User: How does this starting design, a 93-residue minibinder, sit on dihydroneopterin aldolase from Sphingomonadales?

Target: MTVIPLTDGRQPALAPRTHEVFLEELELLADIGFHDFEVGTPQRLLATVHVRIDLAHWPEADTREASWNYDFIRGGIQGLLKGRRFNLQETLAQEIFDMVASRPGVAGLTITLRKPDVYPDARSVGVTLSSD

Starting design: GEEELERAKREAERNLEKIRELLREKNVEERLVERIVEVLGNKARVAFIVGPESGLVEKQLKILKKLIKFLEEVKGKSLSDKEYEEVYEITPQ

This is the structural model for those sequences.
Amino acid sequence: MTVIPLTDGRQPALAPRTHEVFLEELELLADIGFHDFEVGTPQRLLATVHVRIDLAHWPEADTREASWNYDFIRGGIQGLLKGRRFNLQETLAQEIFDMVASRPGVAGLTITLRKPDVYPDARSVGVTLSSD
Amino acid sequence: GEEELERAKREAERNLEKIRELLREKNVEERLVERIVEVLGNKARVAFIVGPESGLVEKQLKILKKLIKFLEEVKGKSLSDKEYEEVYEITPQ
């Protein structure tokens, strides 16, 4: 790919080459874990979703219709948990990944789930699932 | 009811303060004291959100009392490694 200098011999100005939308540390009450004491006892689970958007989907106008709409992520995650339990964070992370990845314009995706209330001497324990 | 839930919240708050005091008396490092109390408080908060009909509020109050009893029975001025392990096992349940 050839980059054409913009004007009069100066170096080209920086241009965005990637863009990302994100939802950070969404607090969920999840019945998750395989230990006997975890089953049937919901715990805090923090979900972080970073979505790299294909540049072709960046809004060309300041309108609702032009945006890549992230609003489904929060409700979608909550819907995946409704009336269900999971043994593994990895399983939930995969379902979140599949839900978000199915949307047009997704060029990269990283899902992180954290249990913040497991070890008092650690900030959290969790998993990350990424297309990178 | 709501009155029973409020009494349980006050009981949890008192027990959390007692745990903080006992951990400090056993020379637990202050950041760890606050983290233990935070985890226990988060567990209680989740139980309150789920509601008293679930049995989870009673469970969490029992966990707090269990930890208080354990800490009161510690003989030394500081927690041994095994006693720390017990605290870490009780706290997230």
């Amino acid at each position: 790919m050839t980059v054409i200098p913009l004007t009069d011999g100066r170096q080209p100005a920086l241009a965005p080459r990637t863009h990302e939308v994100f939802l950070e540390e969404l607090e969920l009450l999840a019945d998750i874990g395989f230990h006997d004491f975890e089953v049937g006892t919901p715990q805090r689970l923090l979900a972080t979703v970073h979505v790299r958007i294909d540049l072709a989907h960046w809004p060309e106008a300041d309108t609702r219709e032009a945006s890549w709409n992230y609003d489904f992520i929060r409700g979608g995650i909550q819907g995946l948990l409704k009336g269900r339990r999971f043994n593994l964070q990895e399983t939930l992370a995969q379902e979140i990944f599949d839900m978000v990845a199915s949307r047009p314009g997704v060029a990269g995706l990283t899902i992180t789930l954290r249990k913040p209330d497991v070890y008092p001497d650690a900030r959290s324990v969790g998993v990350t699932l990424s297309s990178d | 009811g709501e009155e029973e839930l409020e009494r349980a919240k006050r009981e949890a708050e008192r027990n959390l303060e007692k745990i903080r005091e006992l951990l400090r008396e056993k020379n637990v490092e202050e950041r760890l004291v606050e983290r233990i109390v935070e985890v226990l408080g988060n567990k209680a908060r989740v139980a309150f959100i789920v509601g008293p009909e679930s049995g989870l509020v009673e469970k969490q109050l029992k966990i707090l009392k269990k930890l208080i009893k354990f800490l009161e029975e510690v003989k030394g001025k500081s927690l041994s490694d095994k006693e720390y392990e017990e605290v870490y096992e009780i706290t997230p349940q």

Expert: Binder helix 2 supplies most of the interface. Its Leu32, Ile36 and Val39 lie against the target loop around Asp117 and Pro120, where its Arg35 hydrogen-bonds to the backbone and its Asn42 to Asp117. Farther along, its Arg45 forms a salt bridge with target Glu27, while its Val46 and Ile49 cover target Leu29. Helix 3 meets target Thr41, and helix 4 and the tail reach target Pro120, Val118 and Phe37.

All structures and binding effects here are computed, and would take experiments to confirm.

User: What happens with tyrosine in place of the binder's Phe70 and arginine in place of its Pro92?

Expert: Predicted affinity rises, and this mutant becomes the parent, the base for further edits. Pro92 touches only target Val118, whereas arginine also reaches Phe37 and hydrogen-bonds to Tyr119. Binder Arg35 and Lys59 gain bonds to the target backbone. Position 70 makes no steady contact either way, so arginine is the likelier cause, though it is not tested alone.

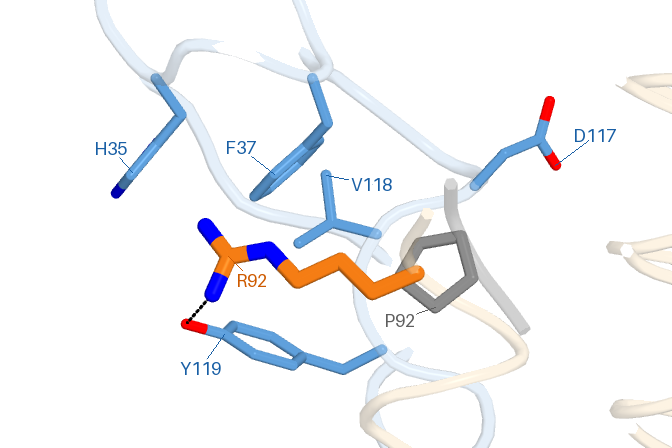
Arginine (orange) in place of Pro92 (gray), with target residues including Phe37, Val118 and Tyr119 in blue. These views use one predicted model apiece and draw its polar contacts as dashes; the discussion ignores those that don't recur across predictions.

User: What about lysine in place of Val39 and leucine in place of Ile49?

Expert: Predicted affinity falls sharply. The parent's residues touch target Asp117 and Leu29 respectively, but the mutant has no reliable bound arrangement, so contacts cannot explain the loss.

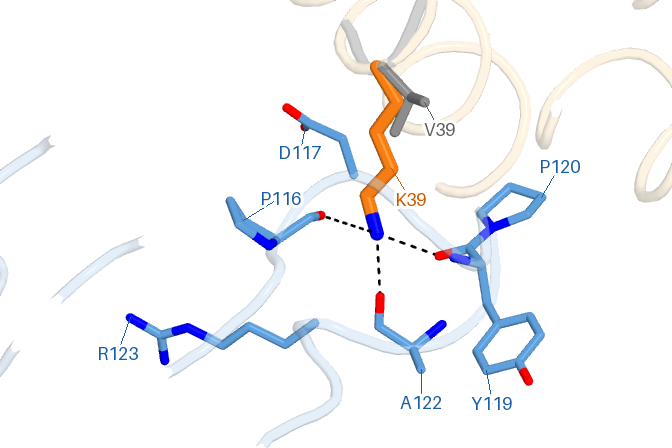
Lysine in place of Val39, with target Asp117, Tyr119 and Pro120.

User: And glutamate in place of Arg35, with tyrosine in place of Asn42?

Expert: The calculation strongly disfavors this mutant and leaves its placement uncertain. Glutamate cannot donate the hydrogen bonds that arginine offers the target backbone, and tyrosine may fit poorly beside target Arg44 and Asp117. Either could be responsible.

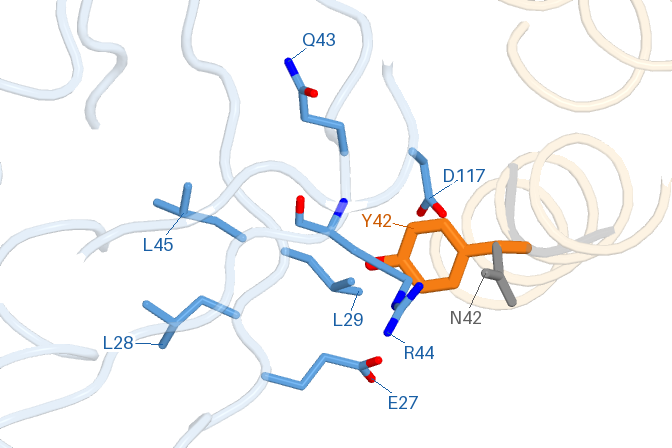
Tyrosine in place of Asn42, overlaid on the parent's pose, with target Glu27, Arg44 and Asp117.

User: How does alanine in place of Arg92 fare with serine in place of Gln93?

Expert: The mutant is predicted to bind much more weakly. The hydrogen bond to target Tyr119 disappears, alanine only grazes target Phe37 and Val118, and serine hardly reaches the Phe37 ring that glutamine rests against. These side chains seem too short to cover the patch.

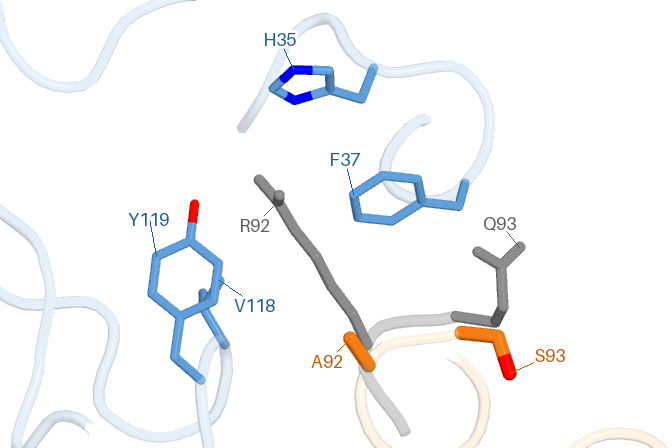
Alanine in place of Arg92 and serine in place of Gln93, with target Phe37, Val118 and Tyr119.

User: What comes of isoleucine in place of Val39 and phenylalanine in place of Tyr88?

Expert: The pair is computed to be favorable, and both edits join the parent. Isoleucine keeps valine's contact with target Asp117 and extends to Pro120, while phenylalanine, like tyrosine, lies against target Pro120 and Asp121. Binder Val50 now meets target Pro42, although binder Arg35 loses its bond to the Pro120 backbone. A snugger nonpolar enclosure of Pro120 may explain the gain.

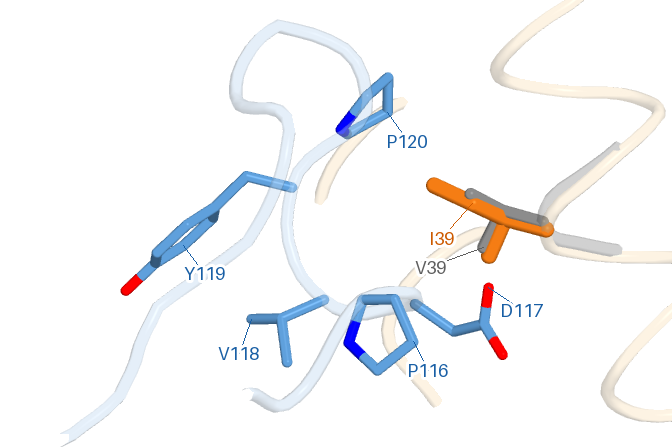
Isoleucine in place of Val39, with target Asp117 and Pro120.

User: And histidine in place of Asn42, plus tyrosine in place of Arg92?

Expert: Predicted affinity decreases greatly. Histidine still hydrogen-bonds to target Asp117 and adds a bond to Arg44. Tyrosine gains target His35 but gives up Tyr119, and binder Val50 leaves target Pro42. Those losses may outweigh the additions, but the edits' effects cannot be separated.

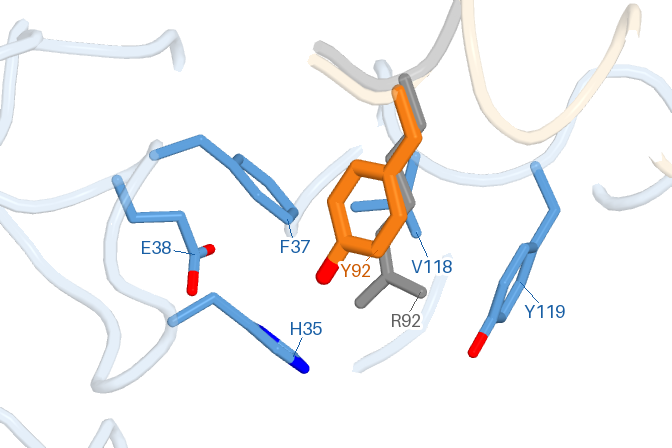
Tyrosine in place of Arg92, with target His35, Phe37, Val118 and Tyr119.

User: What about alanine in place of Val50 and tyrosine in place of Phe88?

Expert: This mutant is disfavored by the calculation. Alanine loses valine's contact with target Pro42, while the restored tyrosine keeps target Pro120 and Asp121. The missing nonpolar contact, the returning hydroxyl or both could matter.

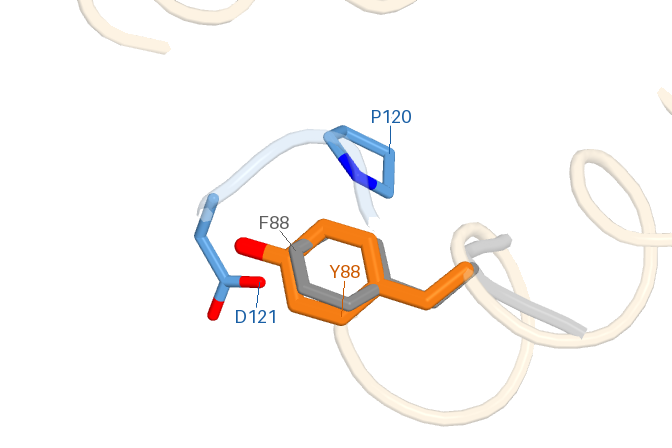
Tyrosine in place of Phe88, with target Pro120 and Asp121.

User: Suppose there is arginine in place of Phe88 and phenylalanine in place of Arg92?

Expert: Predicted affinity falls. Position 88 keeps target Pro120 but loses Asp121, forming no salt bridge despite the opposite charges. Position 92 keeps target Phe37 and Val118 but loses Tyr119, to which a phenyl ring cannot offer arginine's hydrogen bond. Both edits plausibly loosen the hold on the loop.

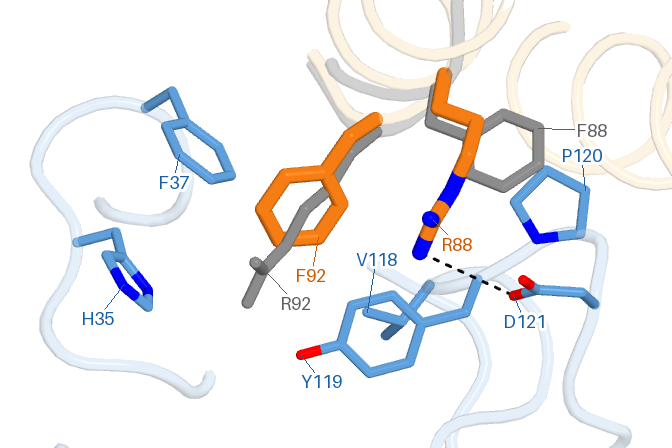
Phenylalanine in place of Arg92 and arginine in place of Phe88, with target Phe37, Tyr119, Pro120 and Asp121.

User: What does tryptophan in place of Asn42 do alone?

Expert: The mutant is predicted to bind more weakly. Tryptophan stays against target Arg44 but loses Asp117, hydrogen bond included, and binder Val46 parts from target Leu29. The large ring apparently disturbs a spot that suits a small amide.

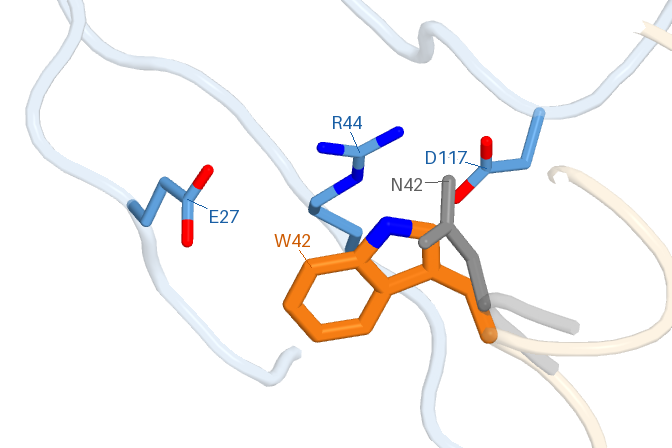
Tryptophan in place of Asn42, with target Glu27, Arg44 and Asp117.

User: And threonine in place of Asn42?

Expert: That edit is computed to be highly unfavorable. Threonine still touches target Arg44 and Asp117 but lacks asparagine's hydrogen bond to the latter. This suggests that being small and polar is not enough, and that reach and geometry matter. The contacts do not explain why it costs more than tryptophan.

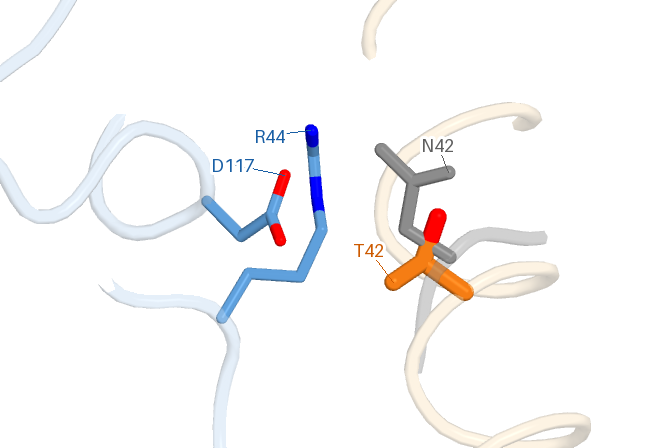
Threonine in place of Asn42, with target Arg44 and Asp117.

User: How about isoleucine in place of Arg35?

Expert: Predicted affinity falls steeply. Contact with target Pro120 survives, but the hydrogen bonds to the backbone of Pro116, Tyr119 and Ala122 vanish. As this is the only edit, it points to arginine's long reach and hydrogen-donating tip as an anchor on the loop.

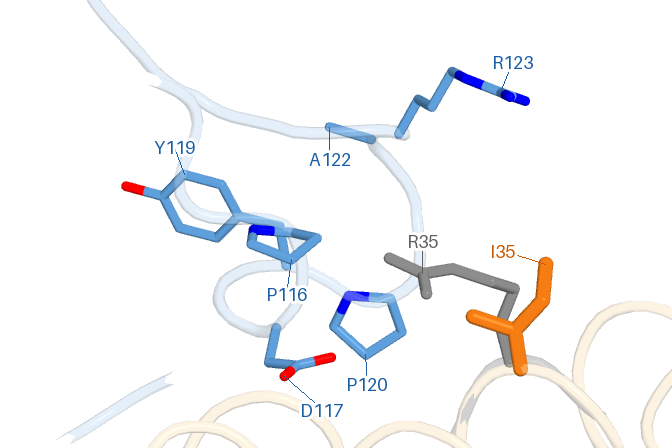
Isoleucine in place of Arg35, with target Pro116, Tyr119, Pro120 and Ala122.

User: What follows from lysine in place of Asn42 and phenylalanine in place of Thr91?

Expert: The calculation heavily disfavors the pair. Lysine loses target Asp117 and brings a positive charge close to target Arg44, which probably repels it. Phenylalanine adds target Tyr119 to threonine's Pro120 contact, but binder Arg35 loses its bond to target Ala122, and binder Ile39 slips off Pro120.

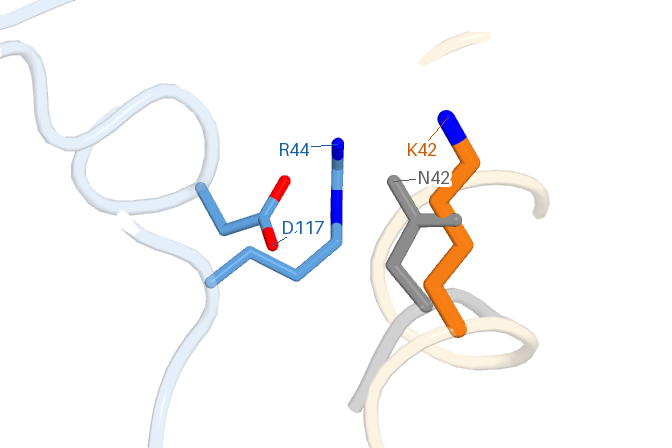
Lysine in place of Asn42, with target Arg44 and Asp117.

User: And alanine in place of Gln60?

Expert: Predicted affinity increases, making this mutant the parent. Glutamine only brushes target Thr41, and alanine has no steady target contact, so the interface offers no clear explanation. Alanine's preference for helices might stabilize binder helix 3.

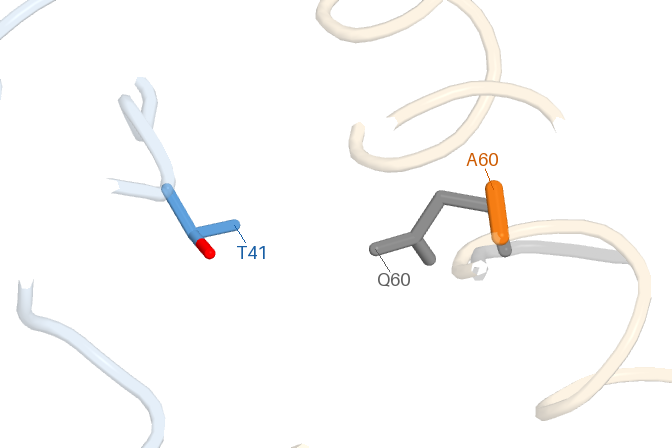
Alanine in place of Gln60, with target Thr41.

User: What about phenylalanine in place of Leu32 and lysine in place of Thr91?

Expert: This mutant is predicted to bind far more weakly. Position 32 shifts from target Pro120 to Asp121, a poorer partner for a nonpolar group. Lysine engages Pro120 more fully than threonine and bonds to the target's Val118 backbone. However, binder Lys59 loses its bond to target Phe37, and binder Phe88 and Arg92 lose target Asp121 and Val118 respectively. The new contacts seem to come at their neighbors' expense.

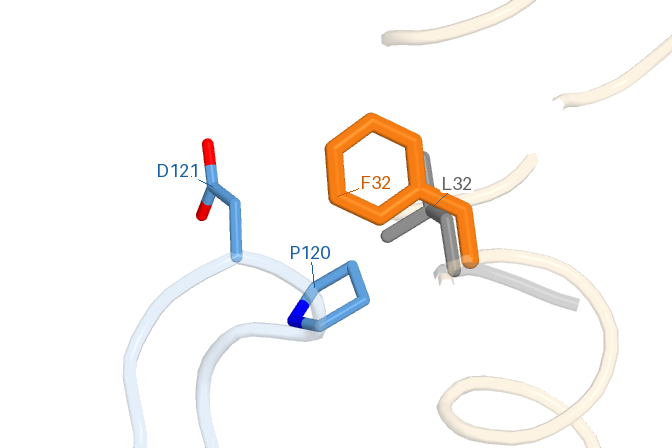
Phenylalanine in place of Leu32, with target Pro120 and Asp121.

User: How does glutamine in place of Asn42 fare with glutamate in place of Leu56?

Expert: Predicted affinity decreases sharply. Glutamine carries the same amide on a longer arm, yet keeps only target Arg44 and misses Asp117. Glutamate touches target Thr41 as leucine does, but puts a charge there, and binder Lys59 loses its bond to the target's Phe37 backbone. Either edit may contribute.

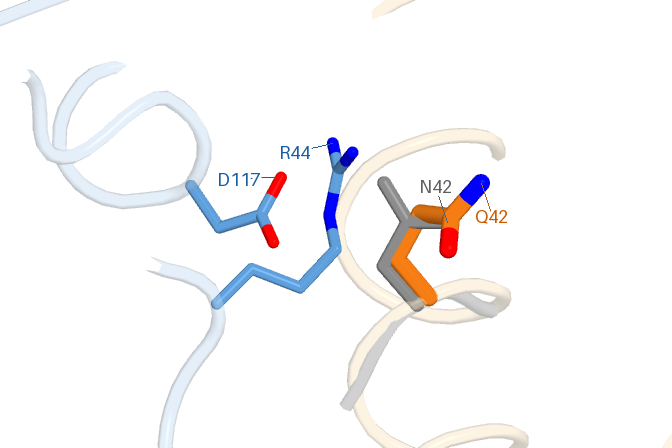
Glutamine in place of Asn42, with target Arg44 and Asp117.

User: And valine in place of Arg35, with phenylalanine in place of Asn42?

Expert: Together they are computed to be very unfavorable, and no dependable docking emerges. Neither new side chain can supply the parent's hydrogen bonds to the target loop, which is a likely reason.

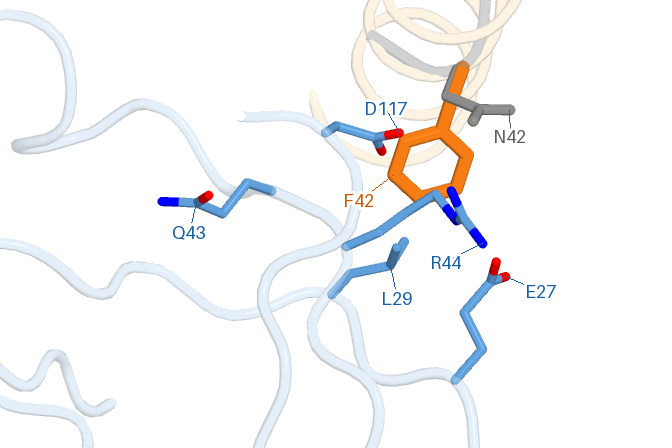
Phenylalanine in place of Asn42, overlaid on the parent's pose, with target Glu27, Arg44 and Asp117.

User: What happens with aspartate in place of Asn42 and tyrosine in place of Arg92?

Expert: Predicted affinity falls a long way. Aspartate gains a salt bridge with target Arg44, but exchanges the hydrogen bond to target Asp117 for a close approach of like charges. Tyrosine again trades target Tyr119 for His35. Both mutants carrying that tyrosine fare poorly, so charge repulsion may be only part of the cause.

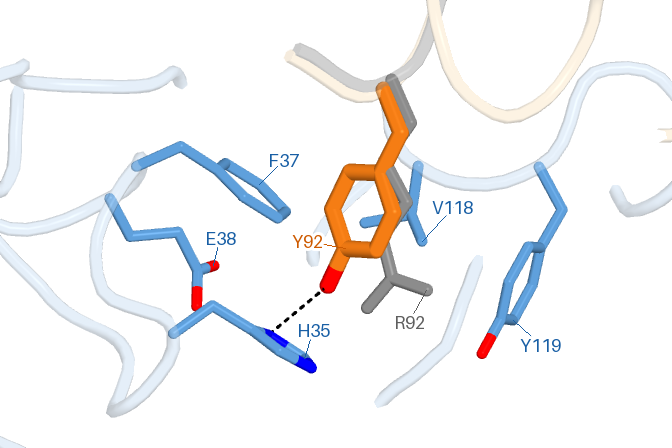
Tyrosine in place of Arg92, with target His35, Phe37, Val118 and Tyr119.

User: What about glutamate in place of Val46 and arginine in place of Gln93?

Expert: The mutant is strongly disfavored by the calculation. Glutamate keeps target Leu29, swaps Pro42 for Gln43 and bonds to the Arg44 backbone, but sits near the negative Asp117. Arginine meets target Phe37 more fully than glutamine does. Meanwhile binder Arg45 loses its salt bridge to target Glu27, and binder Arg35 its bond to target Tyr119. A charge on this nonpolar patch may unsettle helix 2.

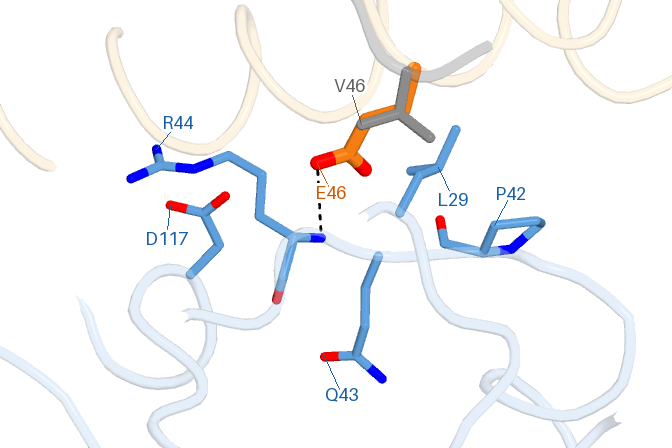
Glutamate in place of Val46, with target Leu29, Pro42, Gln43, Arg44 and Asp117.

User: And tryptophan in place of Arg35, with leucine in place of Ile39?

Expert: It is predicted to bind much more weakly, with no trustworthy placement on the target. Tryptophan is unlikely to reproduce arginine's backbone bonds, and leucine's different branching may alter the fit against target Asp117 and Pro120.

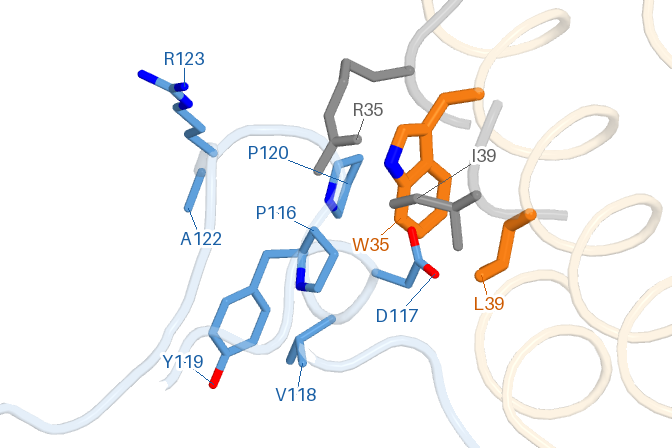
Tryptophan in place of Arg35 and leucine in place of Ile39, with target Pro116, Asp117, Pro120 and Ala122.

User: Which design comes out best overall?

Expert: It is the parent carrying Ile39, Ala60, Tyr70, Phe88 and Arg92. It is predicted to bind far more tightly than the starting design, with a confidently modelled interface.

Final design: GEEELERAKREAERNLEKIRELLREKNVEERLVERIVEILGNKARVAFIVGPESGLVEKALKILKKLIKYLEEVKGKSLSDKEYEEVFEITRQ

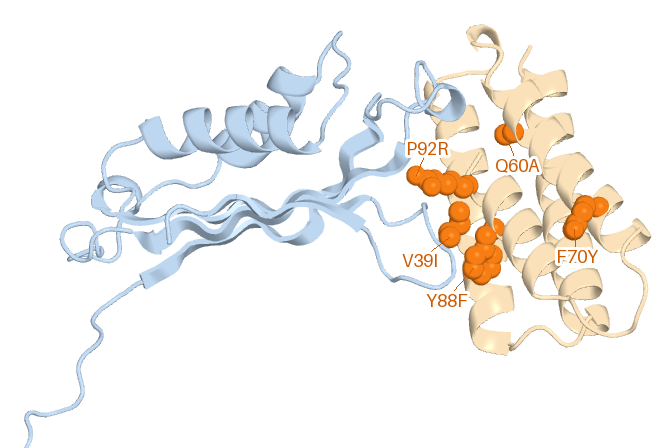
The whole final complex, with the target pale blue, the binder pale orange and side chains that differ from the start as orange spheres.

User: So what does this target want from a binder?

Expert: The predictions favor well-placed hydrogen bonds to the target loop from Pro116 to Ala122, with nonpolar cover around Pro120. The clearest evidence, from single edits, supports binder Arg35 reaching the loop's backbone and binder Asn42 bonding to target Asp117. Position 42 lies by both that acid and target Arg44, so either charge meets a like charge, while a compact neutral amide appears to fit.

Binder Leu32, Ile36, Ile39 and Phe88 surround target Pro120, and binder Val46, Ile49 and Val50 cover target Leu29 and Pro42. The long binder Arg92 spans target Phe37, Val118 and Tyr119, although its hydrogen bond is absent from the final model. Binder Arg45 pairs with target Glu27, and binder Lys59 bonds to target Phe37 and Thr41. These preferences are less certain, resting on paired edits or on contacts alone. Alanine is favored over glutamine at binder position 60 without any steady contact.

The predictions argue against replacing binder Arg35 or Asn42 and, more tentatively, against shortening positions 92 and 93 together, putting an aromatic ring at 92, or adding charge at the nonpolar contacts. They favor extending the interface while keeping its anchors, since a new hydrogen bond or salt bridge often fails to make up for the contacts lost alongside it.